# Side-chain changes in a minibinder against a DUF2250 protein

The target, a DUF2250 domain-containing protein from Thermococci, presents a site where acidic side chains lie among hydrophobic ones. A binder must cover nonpolar surface there without burying charges unpaired. All structures and binding changes below are computed, not measured in the laboratory.

Target sequence: MDGGNTQKERPGSYRGLELLPVHLYVLAHLKKAGVDYAKMMVKMSELPLSLIEDAIRDLMEAGLVERDSGSAIKRSKARFKKAFEVHKHHTYYRLSREGELFVRRIDEKWLKEYFNALFSDGWRVVKELSRSGKFDGLPKEFQREEIREELLVYRFITPLGRTTRFFNLLVEFLEIRAR

Starting binder, 67 residues: MRKDRIYEALFNEVKEFYLRRLRRIRRLYPGSKNKSSKEELKILEKAARERFLRKMDKIQKLIERAR

In silico complex, binder last:
Amino acid sequence: MDGGNTQKERPGSYRGLELLPVHLYVLAHLKKAGVDYAKMMVKMSELPLSLIEDAIRDLMEAGLVERDSGSAIKRSKARFKKAFEVHKHHTYYRLSREGELFVRRIDEKWLKEYFNALFSDGWRVVKELSRSGKFDGLPKEFQREEIREELLVYRFITPLGRTTRFFNLLVEFLEIRAR
Amino acid sequence: MRKDRIYEALFNEVKEFYLRRLRRIRRLYPGSKNKSSKEELKILEKAARERFLRKMDKIQKLIERAR
Repeated sequence: MDGGNTQKERPGSYRGLELLPVHLYVLAHLKKAGVDYAKMMVKMSELPLSLIEDAIRDLMEAGLVERDSGSAIKRSKARFKKAFEVHKHHTYYRLSREGELFVRRIDEKWLKEYFNALFSDGWRVVKELSRSGKFDGLPKEFQREEIREELLVYRFITPLGRTTRFFNLLVEFLEIRAR
Repeated sequence: MRKDRIYEALFNEVKEFYLRRLRRIRRLYPGSKNKSSKEELKILEKAARERFLRKMDKIQKLIERAR
């Protein structure tokens, strides 16, 4: 018998934090990298530094991300850059134990619920966009002004309608399959 | 009236969607000191407000046709 939970967390929330796509990106980036610093996340995604730093702060307050001591870098797999040579000039972050467990729960079902709560038809739109690489390549039912505005707001497309570096990385790191 | 409750629910849904969108825009575009980011924020807030007003107008016209 399930006697446990009096309240279920809403899709895309964690302990009161509303998770935006940038939060998912930071979590997924740190999962892939092991440890990394904010400017590397900026370099790869082309998101503004202040947005990345705010996302990291939110995730630290929620207990999903923590600051890494310098000593762990020597043993880490900082796969995107030689972090050890820039160690003294950057603050390094990692997933906490809770963050590791949370990211493992982000499967296809979780992502479908997440994107559909983010905007109407969100999951299907994201999958089709990852396939087409551009807004004008979406099925006609999704080529609506409302959907274009959502994709712009979340920084998934440029004003010209092509997918952003951020979107392409998010899809790759979260393993969103277009098929 | 049952129709009045439906129209009130539609107005509330549109308002809540707009407020949620504004909050998300402001979280996603936080750099107030960056002139380029500030301009992007203004454009997106204006677009969100214009879409909100168009949806409110559509609901108002539906009410007028149902009379």

The binder meets the site through two helices and their connecting loop. Each step is compared with the reference, the best design so far. Target residues are labelled as such; all others are the binder's.

## 1. E40M

E40, in helix 2, only grazes target R155. With E40M, the binder is predicted to grip the target far better. M40 packs against target L152 and P159, and L44 gains contact with target L152 and V153, although R27 loses its salt bridge to target E18. Methionine probably suits this nonpolar patch better than a carboxylate. This variant becomes the reference.

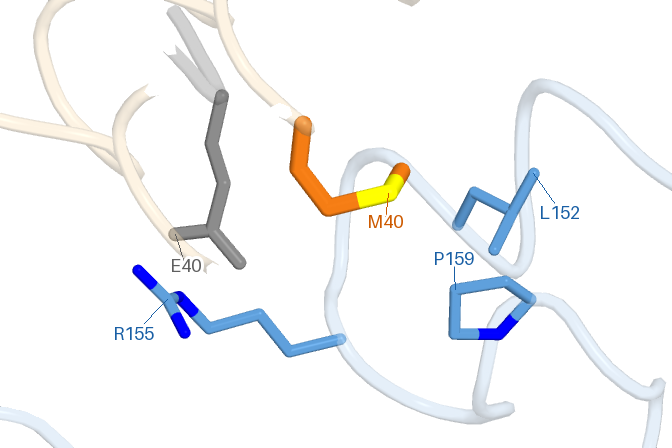
E40M beside target L152, R155 and P159, with the old side chain gray, the new one orange and target residues blue. In every panel, a dashed line is a polar contact in that particular model; the discussion ignores those that don't recur across predictions.

## 2. R24F + L28M + R51M

In helix 1, R24 pairs with target E18 and hydrogen-bonds to target Y154, while L28 rests on target L20, V153 and Y154. R51, in helix 2, pairs with target E149. The variant does essentially nothing to predicted binding. F24 and M28 both pack on target L20 and Y154, M51 hardly makes contact, and R23 now pairs with target E18. Gains and losses may cancel; the reference stands.

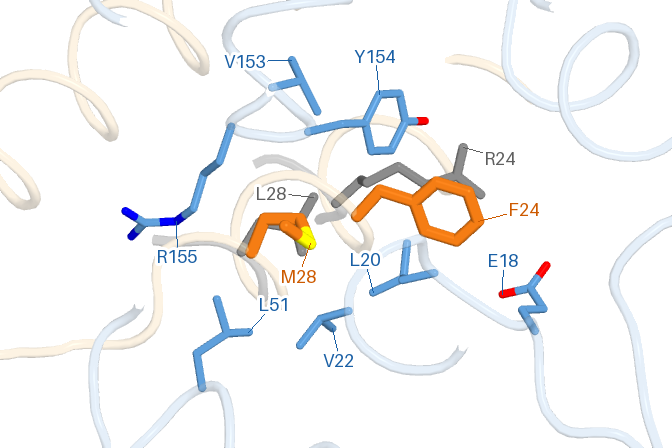
R24F and L28M near target E18, L20, Y154 and R155.

## 3. R27Y

R27, in helix 1, forms a salt bridge with target D58. Modeled here is R27Y, which appears to enhance binding. Tyrosine packs against target L20, H23, L51, D54 and D58, hydrogen-bonding to target H23 and D58 and the backbone of target D54 and A55. The ring likely fills this pocket better than arginine, and is carried forward.

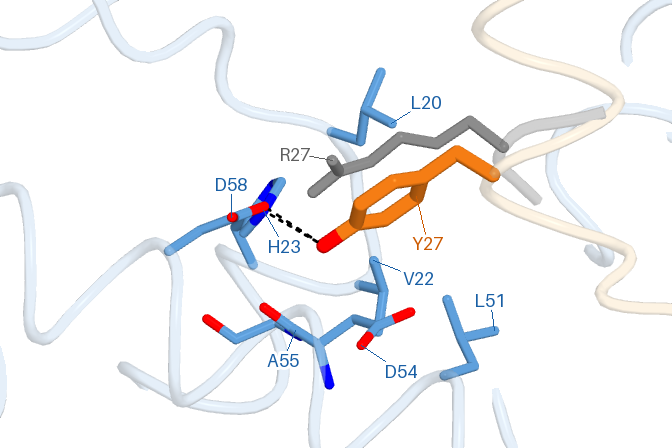
R27Y among target L20, H23, L51, D54 and D58.

## 4. L28E

L28 covers target L20, V153 and Y154, and its backbone hydrogen-bonds to target R155. With L28E, the binder may well bind far less avidly. E28 gains a salt bridge to target R155 but leaves target L20 and Y154. The ion pair apparently cannot repay putting charge on a hydrophobic surface, so leucine stays.

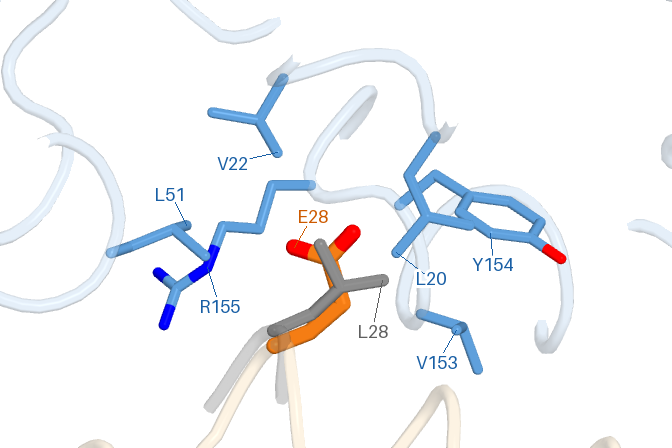
L28E near target L20, V153, Y154 and R155.

## 5. Y27F

Y27 both packs and hydrogen-bonds in the pocket around target H23. When Y27F is introduced, predicted affinity holds. F27 keeps the packing without the hydrogen bonds, suggesting that the ring matters more than the hydroxyl. The reference keeps tyrosine.

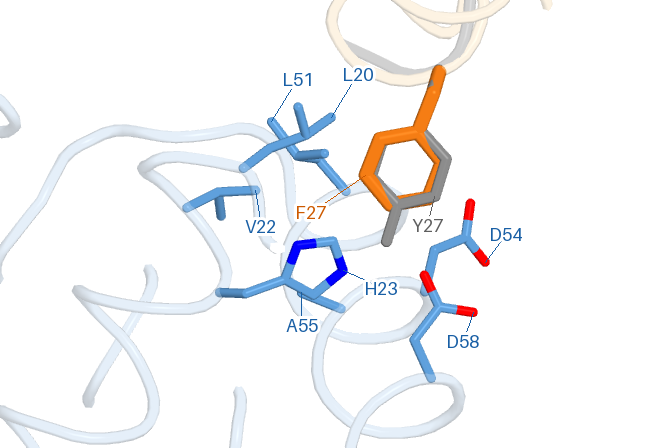
Y27F among target L20, H23, L51, D54 and D58.

## 6. L44V

L44, in helix 2, lies against target L152 and V153. The binder bearing L44V underperforms the reference in the prediction and is dropped. V44 touches the same residues, so its partners alone do not explain the loss. The shorter side chain may fit less snugly, and valine favors helices less.

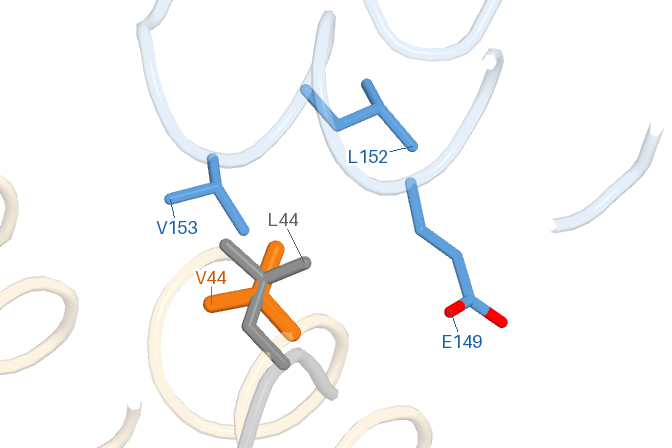
L44V near target E149, L152 and V153.

## 7. F17D

F17, in helix 1, has no consistent target contact. With F17D, the modeled grip is about the same. D17 also stays clear of the target, which probably explains the tolerance, while R51 gains a salt bridge to target E150. The reference is unchanged.

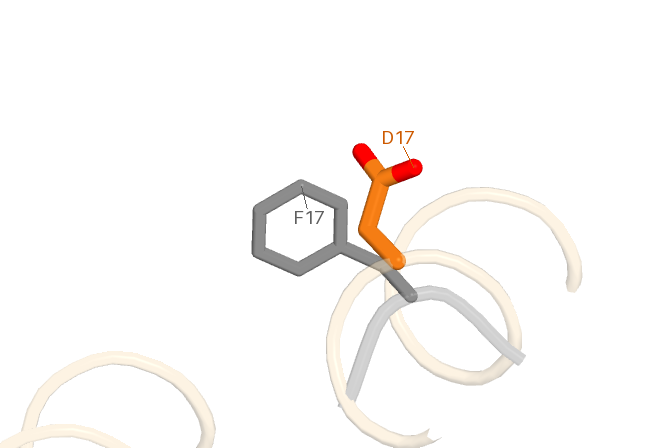
F17D, with no target residue close enough to draw.

## 8. L44R

L44 supplies nonpolar contact with target L152 and V153. The expected effect of L44R is to reduce binding. R44 still reaches both, but M40 loses target L152 and S37 loses a hydrogen bond to target R155. A long, charged side chain may unsettle the neighboring packing, and leucine is retained.

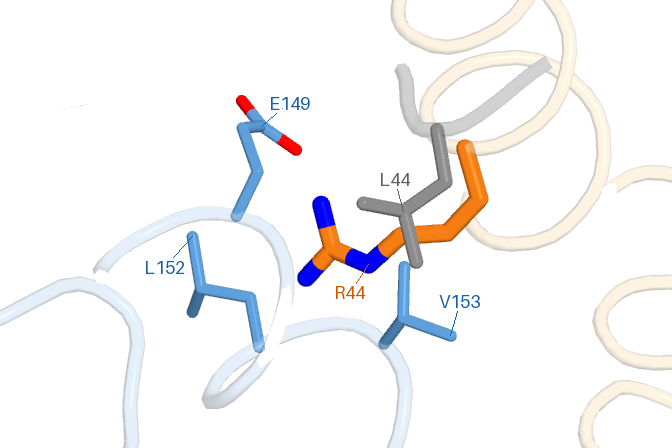
L44R near target E149, L152 and V153.

## 9. Y27N

Y27 spans the pocket from target L20 to target D58. In the model, Y27N appears to impair binding severely. N27 merely brushes target L51. Given that phenylalanine is tolerated, the likely cause is lost ring packing, which a small amide cannot replace. Tyrosine stays.

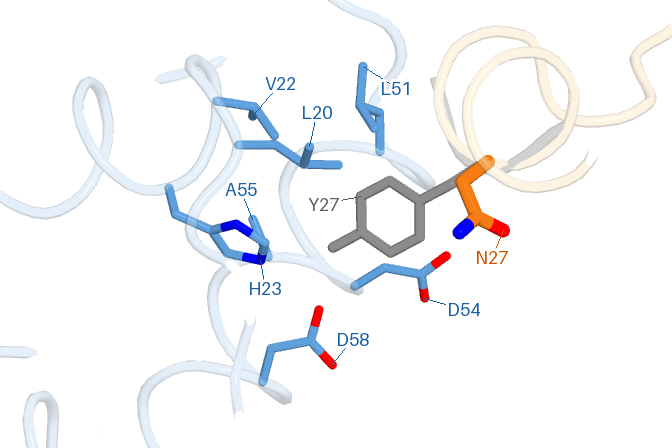
Y27N among target L20, H23, L51, D54 and D58.

## 10. R21L + L28I + L44F

R21, in helix 1, pairs with target E150 and touches target V153, which both leucines also contact. With these changes, the binder may well bind far less avidly. The prediction gives no reliable bound arrangement, so the loss cannot be traced to a particular change or contact. None is kept.

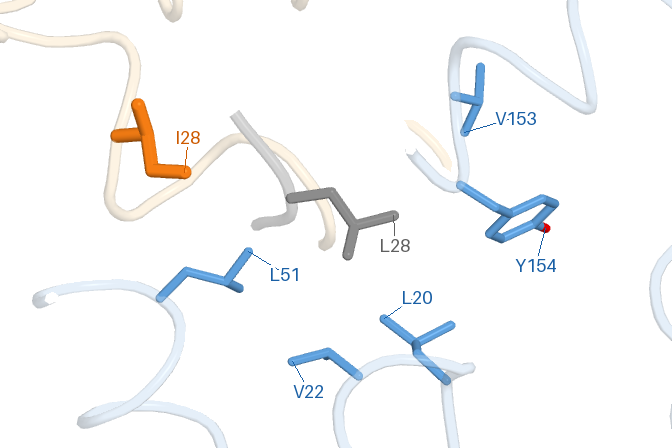
L28I near target L20, V153 and Y154, with the variant laid onto the earlier design's pose.

## 11. L28M + P30G + G31S

L28 sits on target L20, V153 and Y154. In the loop, P30 skims target S50 and R155, and G31 has no steady partner. When all three are changed, predicted affinity rises. M28 packs on target L51, Y154 and R155, G30 makes no lasting contact, and S31 hydrogen-bonds to target S50 and D54. S32 also meets target P48. The loop may settle more closely, but no single change can be credited. This variant becomes the reference.

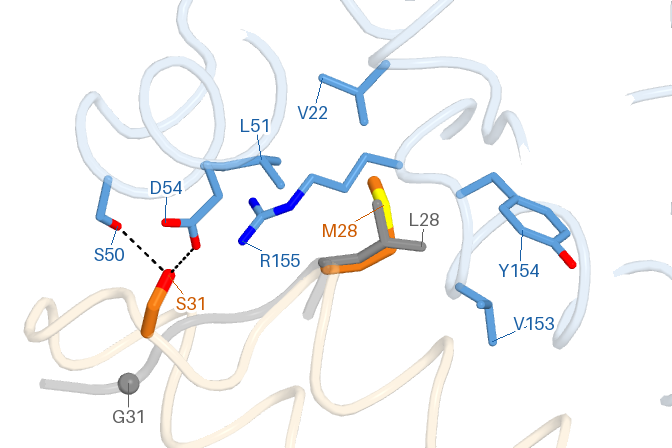
L28M and G31S near target S50, L51, D54, Y154 and R155.

## 12. R24E + Y27T + L44Y

R24 pairs with target E18, Y27 fills its pocket, and L44 covers target L152 and V153. The binder bearing these changes falls far below the reference computationally, with no dependable placement on the target. Charge repulsion, loss of the ring at 27 and crowding at 44 are all plausible but cannot be separated. The reference stands.

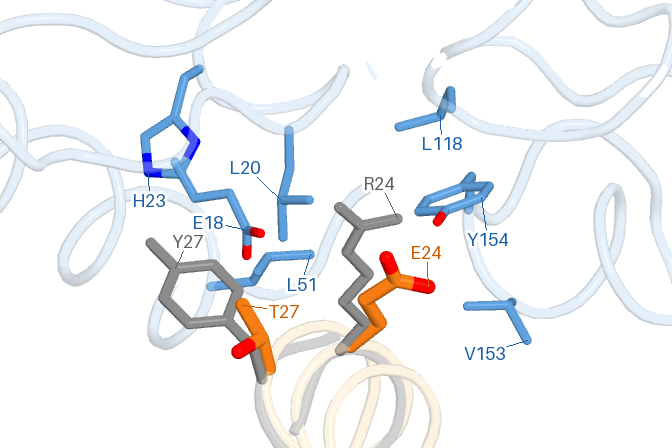
R24E and Y27T near target E18, L20, H23 and Y154, with the variant laid onto the earlier design's pose.

## 13. L44W

L44 again starts against target L152 and V153. With L44W, the binder is predicted to grip far worse. W44 adds contact with target E149, but M40 loses target P159 and R51 loses target E146. The bulky ring may displace helix 2. Since valine and arginine also fare worse, both size and polarity seem constrained here, and leucine remains.

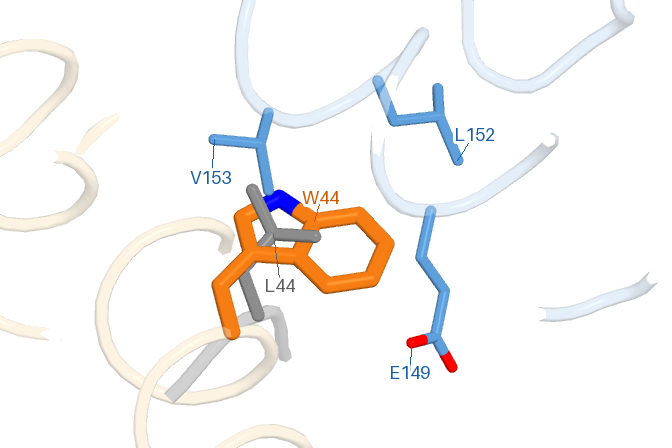
L44W near target E149, L152 and V153.

## 14. R21M

R21 forms a salt bridge with target E150. R21M does essentially nothing to computed binding. M21 packs on target E150 and V153, so either the ion pair contributes little or packing compensates. The reference keeps arginine.

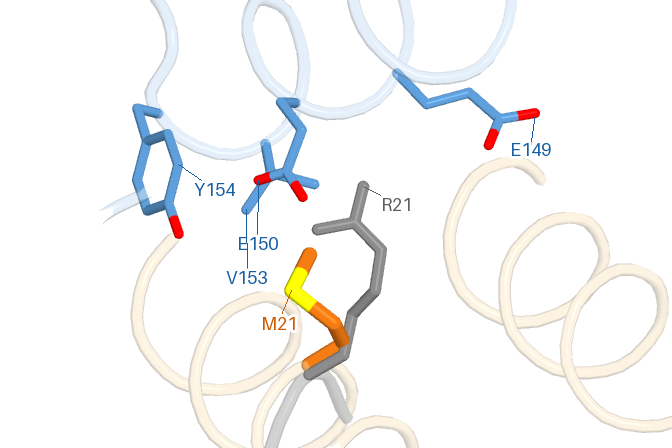
R21M near target E149, E150, V153 and Y154.

## 15. M28Q + S31G + S32F

M28 packs on target L51, Y154 and R155, S31 bonds to target S50 and D54, and S32 touches target P48. As modeled, the combination appears to impair binding greatly. Q28 keeps the backbone bond to target R155 but packs only on target V153, and neither G31 nor F32 holds a contact. Polarity at 28 and a detached loop could each contribute. The variant is set aside.

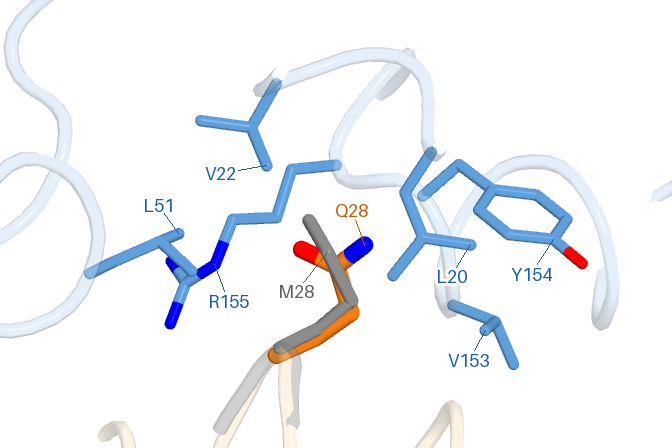
M28Q near target L51, V153, Y154 and R155.

## 16. E8Q + I43Y + R51M

E8 and I43 lack steady contacts, whereas R51 touches target E146 and pairs with target E149. With these changes, the binder may well bind just as before. Q8 stays out of contact, Y43 hydrogen-bonds to target E145, and M51 scarcely reaches target E149. The salt bridge seems replaceable in this setting, and the reference is retained.

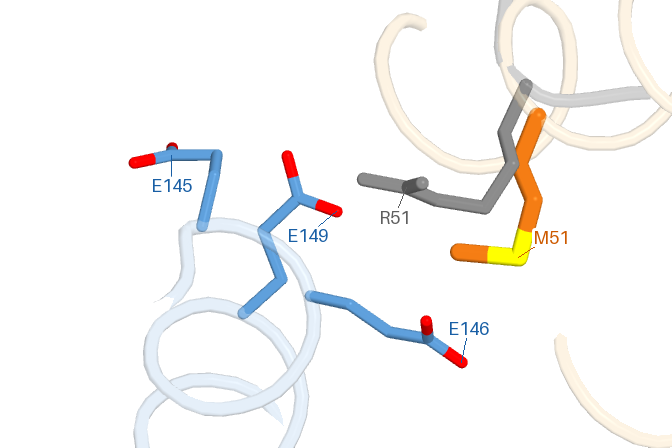
R51M near target E145, E146 and E149.

## 17. V14A + R21L + I43Y

Of these positions, only R21 engages steadily, pairing with target E150. When the changes are combined, predicted affinity holds, and none is adopted. A14 makes no contact, and L21 and Y43 touch only lightly. R51 switches to target E150, and R54 pairs with target E146. These charge pairs appear interchangeable, and R21L looks unlikely to explain step 10 alone.

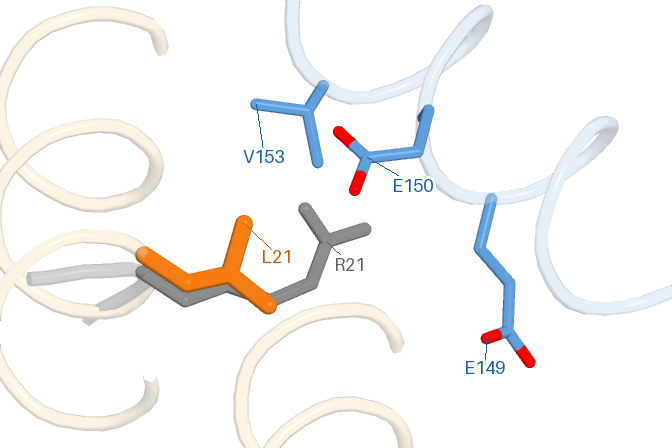
R21L near target E149, E150 and V153.

## 18. F17H

F17 has no stable partner on the target. The binder bearing F17H performs like the reference in the model and does not replace it. H17 likewise makes no steady contact, consistent with a position outside the interface.

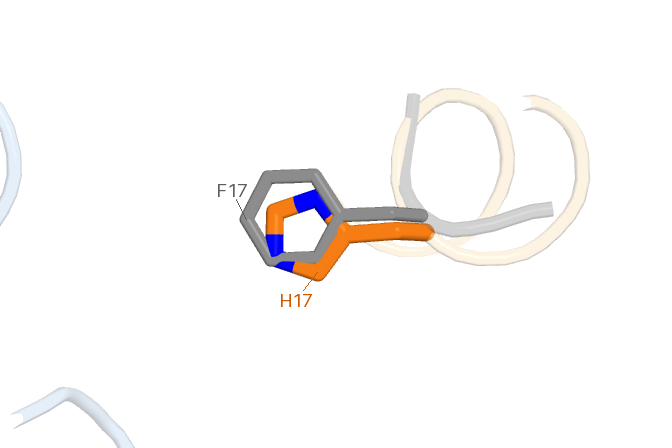
F17H, with no target residue close enough to draw.

## Final design and site preferences

The best design comes from step 11 and carries R27Y + L28M + P30G + G31S + E40M. It has a confidently modeled interface and is predicted to bind far better than the starting binder.

Final sequence: MRKDRIYEALFNEVKEFYLRRLRRIRYMYGSSKNKSSKEMLKILEKAARERFLRKMDKIQKLIERAR

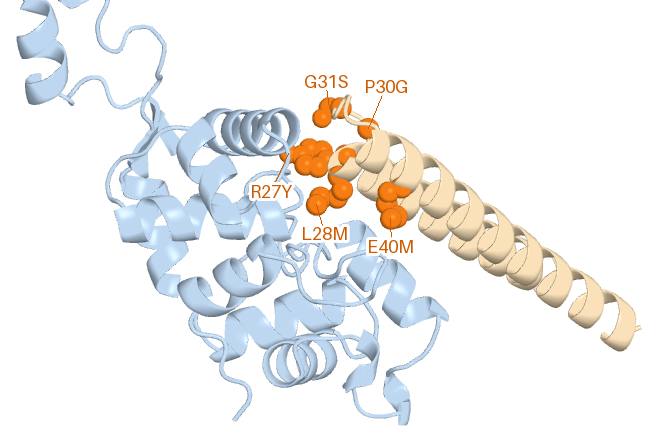
The final complex, with the target pale blue, the binder pale orange and side chains differing from the start as orange spheres.

The predictions favor well-fitted hydrophobic packing at four binder positions. Position 27 needs an aromatic ring, tyrosine or phenylalanine, in the pocket by target L20, H23 and L51. Position 28 suits leucine or methionine against target Y154. Methionine at 40 and leucine at 44 cover the patch formed by target L152, V153 and P159. A loop with G30 and S31, reaching target S50 and D54, is favored together with M28. Position 17 and the salt bridges from 21 and 51 appear permissive. The predictions disfavor glutamate at 28 or 40, a small polar residue at 27, and a smaller, charged or much bulkier side chain at 44.